Mutations in an antibody Fv directed at a virion associated protein

The target was a virion associated protein, represented by a sequence that may cover only one of its domains. The binding site lay mostly on beta strands and combined hydrophobic side chains with a group of basic ones.

Target sequence: MLGIFMKRPVDQLDYDIDFSRWLADGDTIASATAAVQPPESMVSAAEVITQPETVKVWLVDGVSGKTASIIVTATTAQRRVKQVEFQLRVRD

Starting design: VH: EVQLVQSGAEVKKPGESLKISCKGSGYDFEGDIIGWVRQMPGKGLEWMGDIEIDDSDAYYSEKFKVQVTISADKSISTAYLQWSSLKASDTAMYYCAREEIFGPFYFEYWGQGTLVTVSS VL: DIVMTQTPLSLSVTPGQPASISCRSSQSLELFNGRYFLHWYLQKPGQSPQLLIYEAKNRFEGVPDRFSGSGSGTDFTLKISRVEAEDVGVYYCMQALDDPETFGQGTKVEIK

Predicted complex (target, then binder):
Amino acid sequence: MLGIFMKRPVDQLDYDIDFSRWLADGDTIASATAAVQPPESMVSAAEVITQPETVKVWLVDGVSGKTASIIVTATTAQRRVKQVEFQLRVRD
Amino acid sequence: EVQLVQSGAEVKKPGESLKISCKGSGYDFEGDIIGWVRQMPGKGLEWMGDIEIDDSDAYYSEKFKVQVTISADKSISTAYLQWSSLKASDTAMYYCAREEIFGPFYFEYWGQGTLVTVSS
Amino acid sequence: DIVMTQTPLSLSVTPGQPASISCRSSQSLELFNGRYFLHWYLQKPGQSPQLLIYEAKNRFEGVPDRFSGSGSGTDFTLKISRVEAEDVGVYYCMQALDDPETFGQGTKVEIK
């Protein structure tokens, strides 16, 4: 659990998720996805970018006062799957 | 040891201004979120708003938005609650509390409270 | 605003007997499996509130194991398996999912 972060509705912000503590020696991230809940938050993952030990998620939009959970699922080169989540509170 | 120490009790008249404080110690205050909670005499708890100490971004319950100002001074790890013109209905106990910023916003540490009494 | 409704508002308990407090929210406080935005506090007479249970089910450090939380969605329960004199006070549930964060009305627990 990565914690709660804040954004304004007009912000377009990147969030880095560090998987290095969970990766096996010599393993790297091959792909990743991001899911956002609930849809009423109106937050969306505009882009998901993978790097060898991190995933960058670009988050956009949102309704002020609402909380979104973002679940990031990474699949590694060694075919391990890790899922992490964090919460985003939208505030003007 | 995490501590939140609030300024002392206040006795005021309607129309006067007031600024009360909440000073944190025993933890890293950057990224810290301090909430303010009102308790009117004999009543329950009401969330008034909170502030991120770092960038002084304050957020308010609509009920309190125009009645109070929430501010912070990060150089001394202190949050403030301020009225420009007190009313008798502002008589209450005011608590500050630290929100858990990596969990779902629960208040894990609370100040001792500041009793504000507003009367003619 | 998310409305939090506690029942009962007052509870008088014989020492050593169980107590149960219900908290109902006007909308779900559960996001992704296992993530609950519902917390319980105790305010003992003359004291500041203190955290008892976070995320519906987790006892905060130092809280005796006679306290337990349960529930999901919109319905939550705080139980005290054997009420002791030190447990008297007002119990509040709170939602922290949406602004404004809101508390239940409180449940006053007394020893009879």

Numbering is sequential along each chain. Binder residues carry the prefix VH or VL, and unprefixed residues belong to the target. All structures and binding effects described here were predicted by computation, and none was measured.

In the starting design, CDR-H3 lay against the target's N-terminal segment at G3, I4 and M6, while CDR-L1 covered Q37, P38, T67, S69 and I71. Three aspartates met the basic residues: VH D50 paired with R91, VL D98 with K66, and VL D99 with both R89 and R91. Each variant was compared with the reference, the best design up to that point.

1. VH F105L, in CDR-H3, was expected to give a stronger binder. The phenylalanine had touched I4, M6 and R89, whereas leucine kept only I4. Nearby, VL D99 settled against R89, and the packing against T67 passed from VL L97 to VL L31. The smaller hydrophobic side chain may have let its neighbours fit better. This variant became the reference.

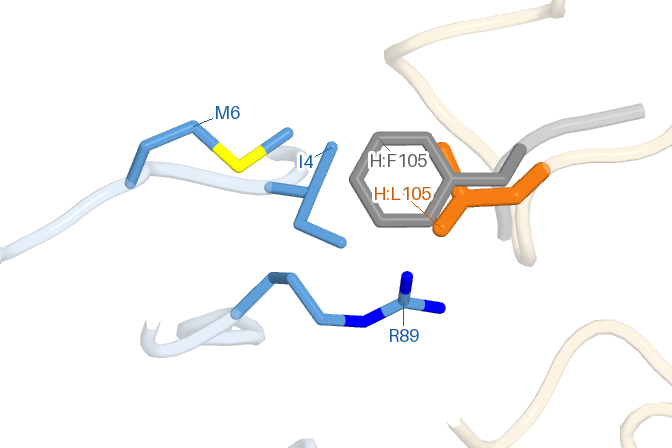
VH F105L beside target I4, M6 and R89, with the old side chain gray, the new one orange and target residues blue. Only one of the repeated predictions is pictured each time, with dashes for its possible hydrogen bonds; some don't hold up in repeat predictions, and the text doesn't count them.

2. With VH E100D, also in CDR-H3, predicted binding stayed about the same. Neither acid made a steady contact with the target, so shortening the side chain presumably mattered little, although VL R35 lost touch with M1. The mutation was not kept.

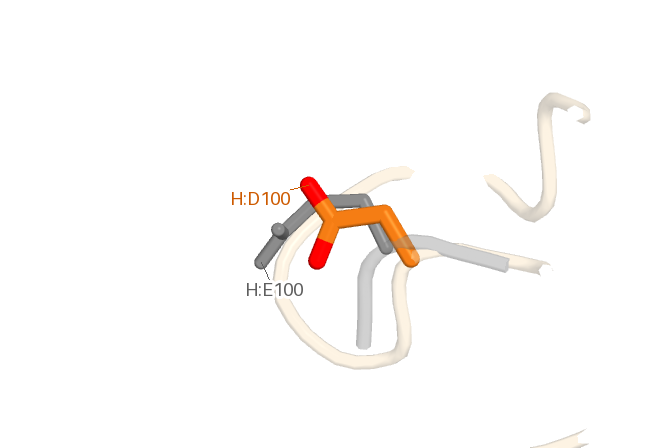
VH E100D, with no target residue near enough to be drawn.

3. The CDR-L1 pair VL F32W and VL F37W was predicted to make a stronger binder. VL W32 retained Q37 and I71 and added E85, while VL W37 retained T67 and Q87 and added I4. Elsewhere, VH E52 reached M6, and some packing against M1 and K66 was lost. The larger indole rings probably covered more of the strand surface, though neither could be credited alone. Both were carried forward.

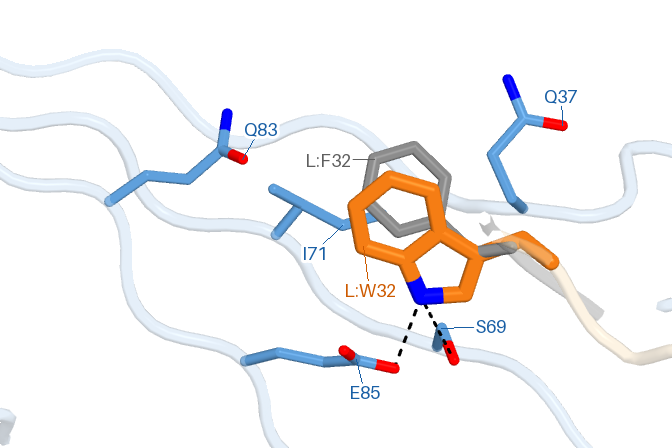
VL F32W among target Q37, S69, I71, Q83 and E85.

4. A variant combining VL W32V with VL D98W, in CDR-L3, was expected to be a much weaker binder. It could not be placed reliably on the target, so its contacts were unknown. The mutations removed a ring that had covered Q37, I71 and E85 and an acid that had paired with K66. Either loss could have contributed, and the reference stood.

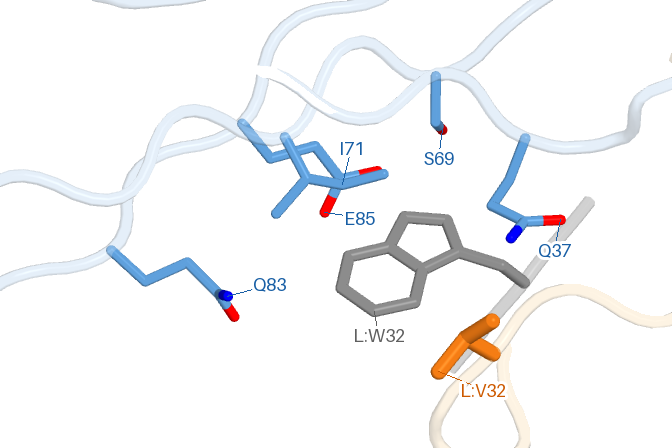
VL W32V laid onto the reference pose, near target Q37, S69, I71 and E85.

5. VH Y59Q, in CDR-H2, together with VH L105M gave a weaker predicted binder. Glutamine stayed against R91 and added a hydrogen bond to the D92 backbone, and methionine still touched I4. VL R35 gained a salt bridge to E85, but VL L97 lost its backbone hydrogen bond to R89, VH E52 left M6, and VL L31 left P38. The new polar contacts apparently did not offset these scattered losses. Neither mutation was retained.

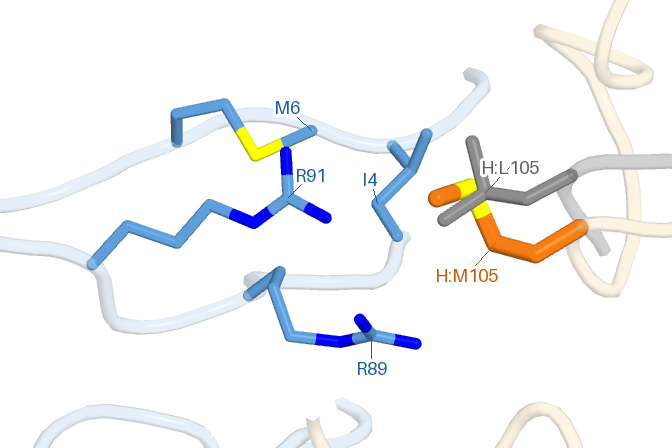
VH L105M near target I4, M6, R89 and R91.

6. VL W32H left the expected binding essentially unchanged. Histidine gave up Q37 but stayed against I71 and E85 and formed a hydrogen bond to E85. That bond may have compensated for the smaller ring. The reference kept tryptophan.

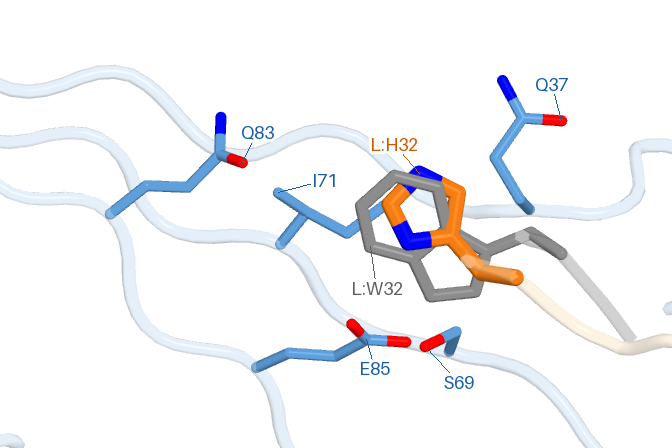
VL W32H with target Q37, S69, I71 and E85.

7. The CDR-H1 mutation VH I33F was predicted to make neither a stronger nor a weaker binder. Isoleucine had only grazed M6, and phenylalanine rested against it, but VH E52 lost its own contact there. One contact with the methionine seemed simply to replace another, and the variant was set aside.

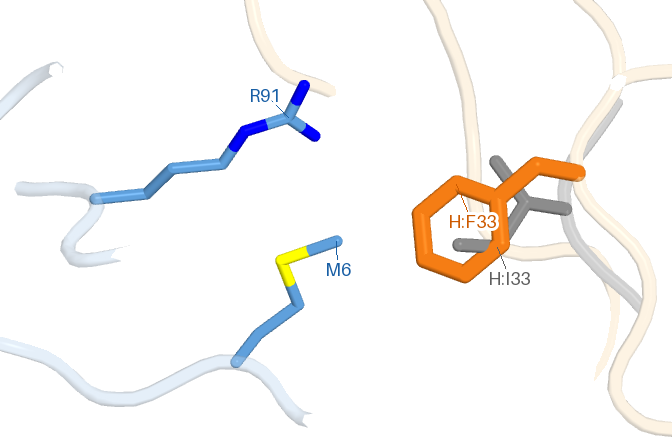
VH I33F beside target M6 and R91.

8. A weaker binder was expected from VL D99Q in CDR-L3. Glutamine preserved the backbone hydrogen bond with G65 and the packing against G65 and R89, but a neutral amide could not form the salt bridges to R89 and R91. VL L97 also lost its hydrogen bond to R89, and VL W37 left I4. A new salt bridge from VL E101 to R89 apparently fell short of replacing the missing charge, so the aspartate stayed.

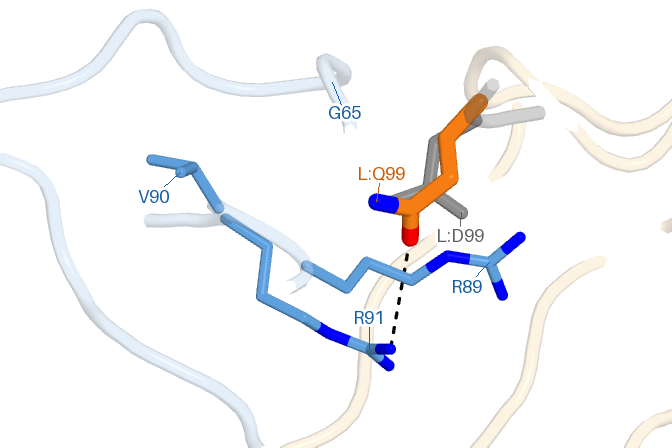
VL D99Q near target G65, R89, V90 and R91.

9. VL L31F, in CDR-L1, was expected to be a stronger binder. Local contacts did not explain this: leucine had touched P38, T67, A68 and S69, and phenylalanine kept only the first two. Other VL contacts with E85, Q87 and T67 were also lost. Across the interface, however, framework residue VH W47 met R91, the VH A58 backbone formed a hydrogen bond to R8, and VH Y59 reached M6. The rigid ring may have shifted the Fv toward a closer VH fit. This variant became the reference.

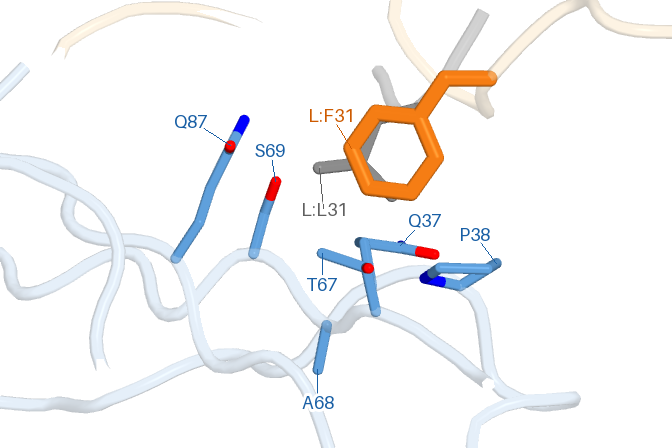
VL L31F among target P38, T67, A68 and S69.

10. VL D98E made no appreciable difference to predicted binding. Glutamate kept both the packing and the salt bridge with K66, suggesting that the flexible lysine could accommodate either length of acid. VH I33 gained a contact with M6 and VH L105 lost one with R89. The reference was unchanged.

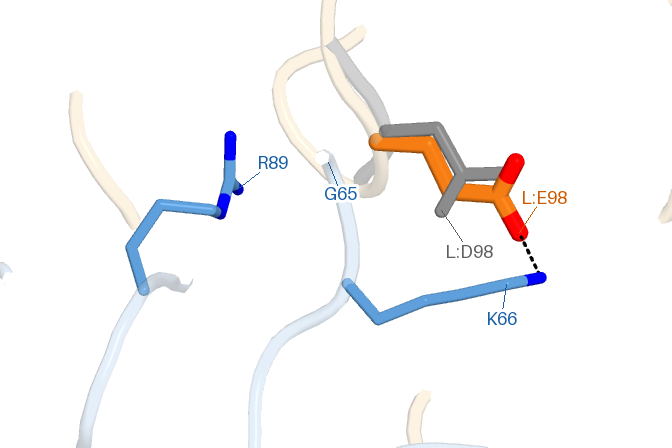
VL D98E beside target G65, K66 and R89.

11. Together, VH Y59K and VL D99L were predicted to give a far weaker binder. No dependable bound arrangement emerged. In the reference, the tyrosine had lain against M6, R8, R91 and D92, and the aspartate had bridged R89 and R91. Adding a positive charge and removing a negative one probably suited this arginine-rich surface poorly, but the two effects were not separated. Both mutations were dropped.

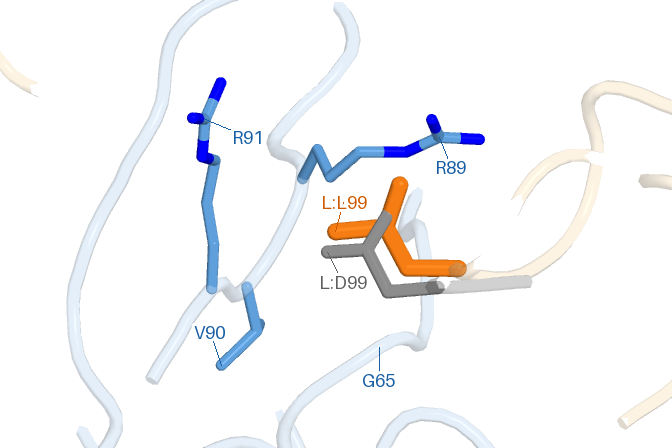
VL D99L with target G65, R89, V90 and R91.

12. For VH D50E, in CDR-H2, the expectation was a much weaker binder. Glutamate still formed the salt bridge with R91, and VL even gained contacts with S69, Q87 and R89, so the contacts did not account for the result. Possibly the extra methylene was hard to fit among the several side chains surrounding R91. Aspartate was retained.

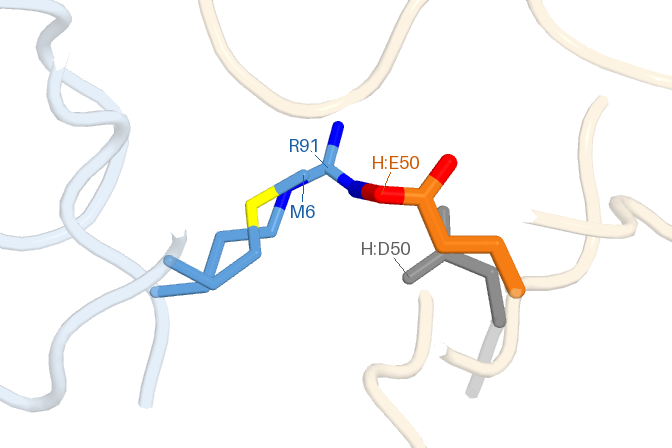
VH D50E near target M6 and R91.

13. The variant carrying VH Y59R and the CDR-H3 mutation VH I101Y was expected to bind far more weakly. Its position on the target was too uncertain to assign contacts. Arginine may have been repelled by R8 and R91, which the tyrosine had touched. A bulky ring could also have disturbed the packing and backbone hydrogen bond that VH I101 had made with I4. The reference remained in place.

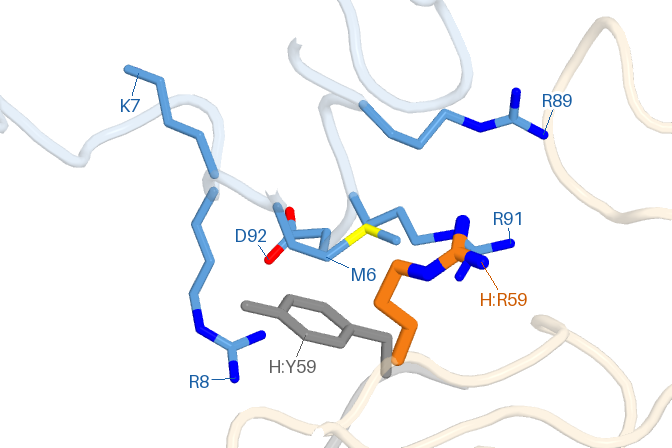
VH Y59R laid onto the reference pose, near target M6, R8, R91 and D92.

14. Pairing VH E52D, in CDR-H2, with VL D98E gave about the same predicted strength. The shorter VH D52 lost both the packing against M6 and the hydrogen bond to its backbone, while VL E98 maintained the salt bridge with K66. Since VL D98E alone had changed little, those M6 contacts appeared dispensable. The pair was not adopted.

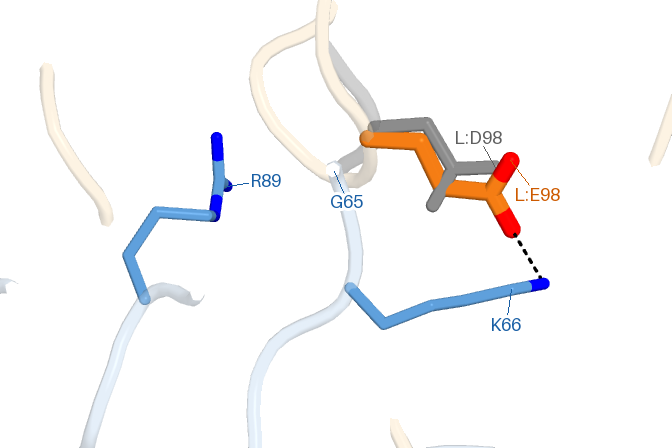
VL D98E with target G65, K66 and R89.

15. VH Y59K with VL L97I, in CDR-L3, was expected to be a much weaker binder. Lysine still lay against R8 and R91, but it lost M6 and D92 and brought its positive charge close to R8. VL I97 preserved the backbone hydrogen bond to R89, and VH I33 picked up M6. Charge repulsion was a plausible cause, although the lysine was not tested alone. The variant was discarded.

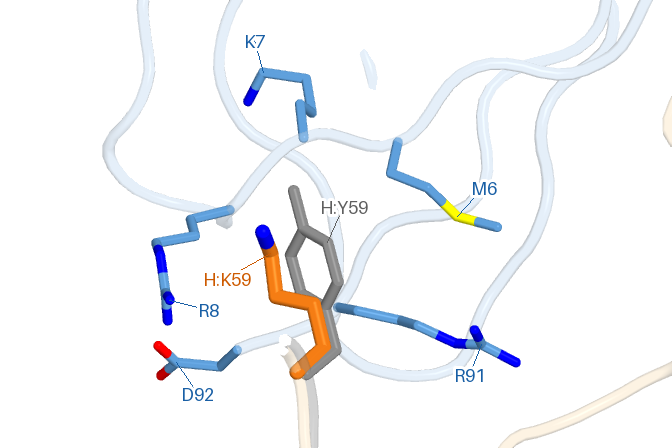
VH Y59K among target M6, K7, R8, R91 and D92.

16. In CDR-H3, VH F102G yielded a weaker predicted binder. The phenyl ring had rested on L2 and G3, whereas glycine only brushed M1 and G3, and neighbouring VH I101 lost its packing against I4. Added VL contacts with A68, S69 and Q87 did not make up the difference. Lost hydrophobic contact or a more flexible loop could have been responsible. The reference kept phenylalanine.

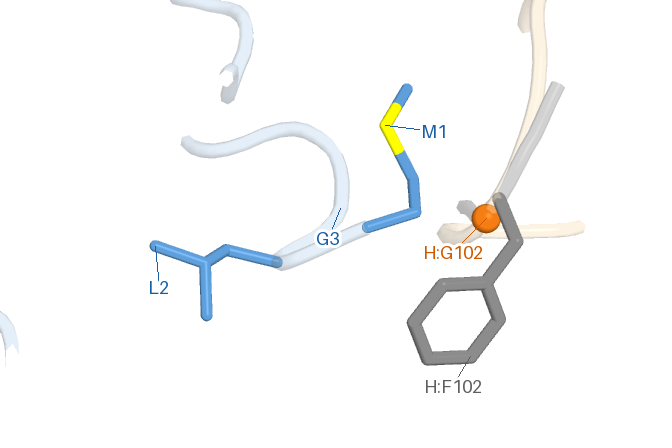
VH F102G beside target M1, L2 and G3.

17. VH F102S was also expected to be a weaker binder. Serine made only glancing contact with M1 and G3, while VL W37 regained Q87. Because serine loosens a backbone less than glycine does, the shared outcome pointed to loss of the ring against L2 and G3. The mutation was not kept.

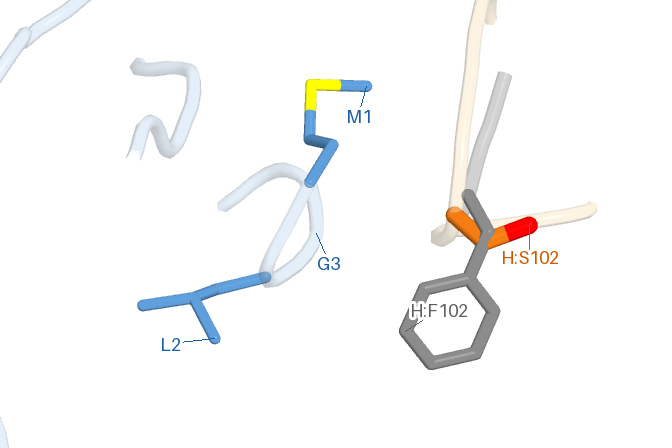
VH F102S beside target M1, L2 and G3.

The best design was variant 9, which carried VH F105L, VL L31F, VL F32W and VL F37W. It was expected to be a much stronger binder than the starting design, and its interface was modelled with moderate confidence.

Final design: VH: EVQLVQSGAEVKKPGESLKISCKGSGYDFEGDIIGWVRQMPGKGLEWMGDIEIDDSDAYYSEKFKVQVTISADKSISTAYLQWSSLKASDTAMYYCAREEIFGPLYFEYWGQGTLVTVSS VL: DIVMTQTPLSLSVTPGQPASISCRSSQSLEFWNGRYWLHWYLQKPGQSPQLLIYEAKNRFEGVPDRFSGSGSGTDFTLKISRVEAEDVGVYYCMQALDDPETFGQGTKVEIK

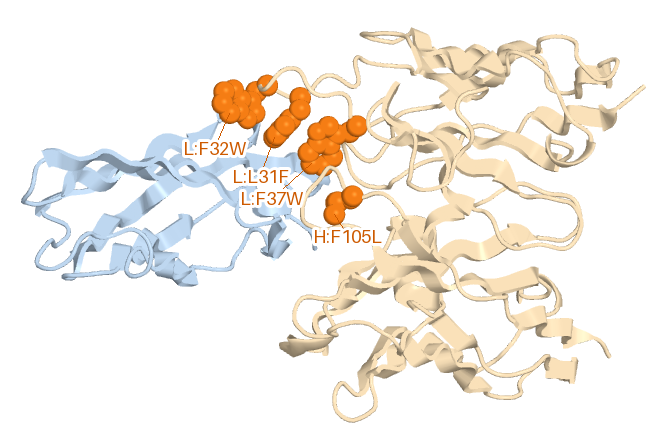
The final complex, with the target pale blue, the binder pale orange and side chains that differ from the start as orange spheres.

Overall, the predictions favored acids facing the target's basic residues and hydrophobic or aromatic side chains over its strands. Aspartate was preferred at VH 50 for R91 and at VL 99 for R89 and R91, whereas either acid served at VL 98 against K66. In CDR-L1, they favored phenylalanine at VL 31 and the tryptophan pair at VL 32 and VL 37, with histidine an acceptable alternative at VL 32. The target's N-terminal segment was best matched by phenylalanine at VH 102 and leucine at VH 105. VH I101 against I4 and VH Y59 against M6, R8 and R91 also appeared worth preserving, although both were changed only in double mutants. The predictions argued against lengthening VH D50, neutralizing VL D99, shrinking VH F102, or removing the VL 32 ring and the VL 98 acid together. Less directly, they also argued against a positive charge at VH 59.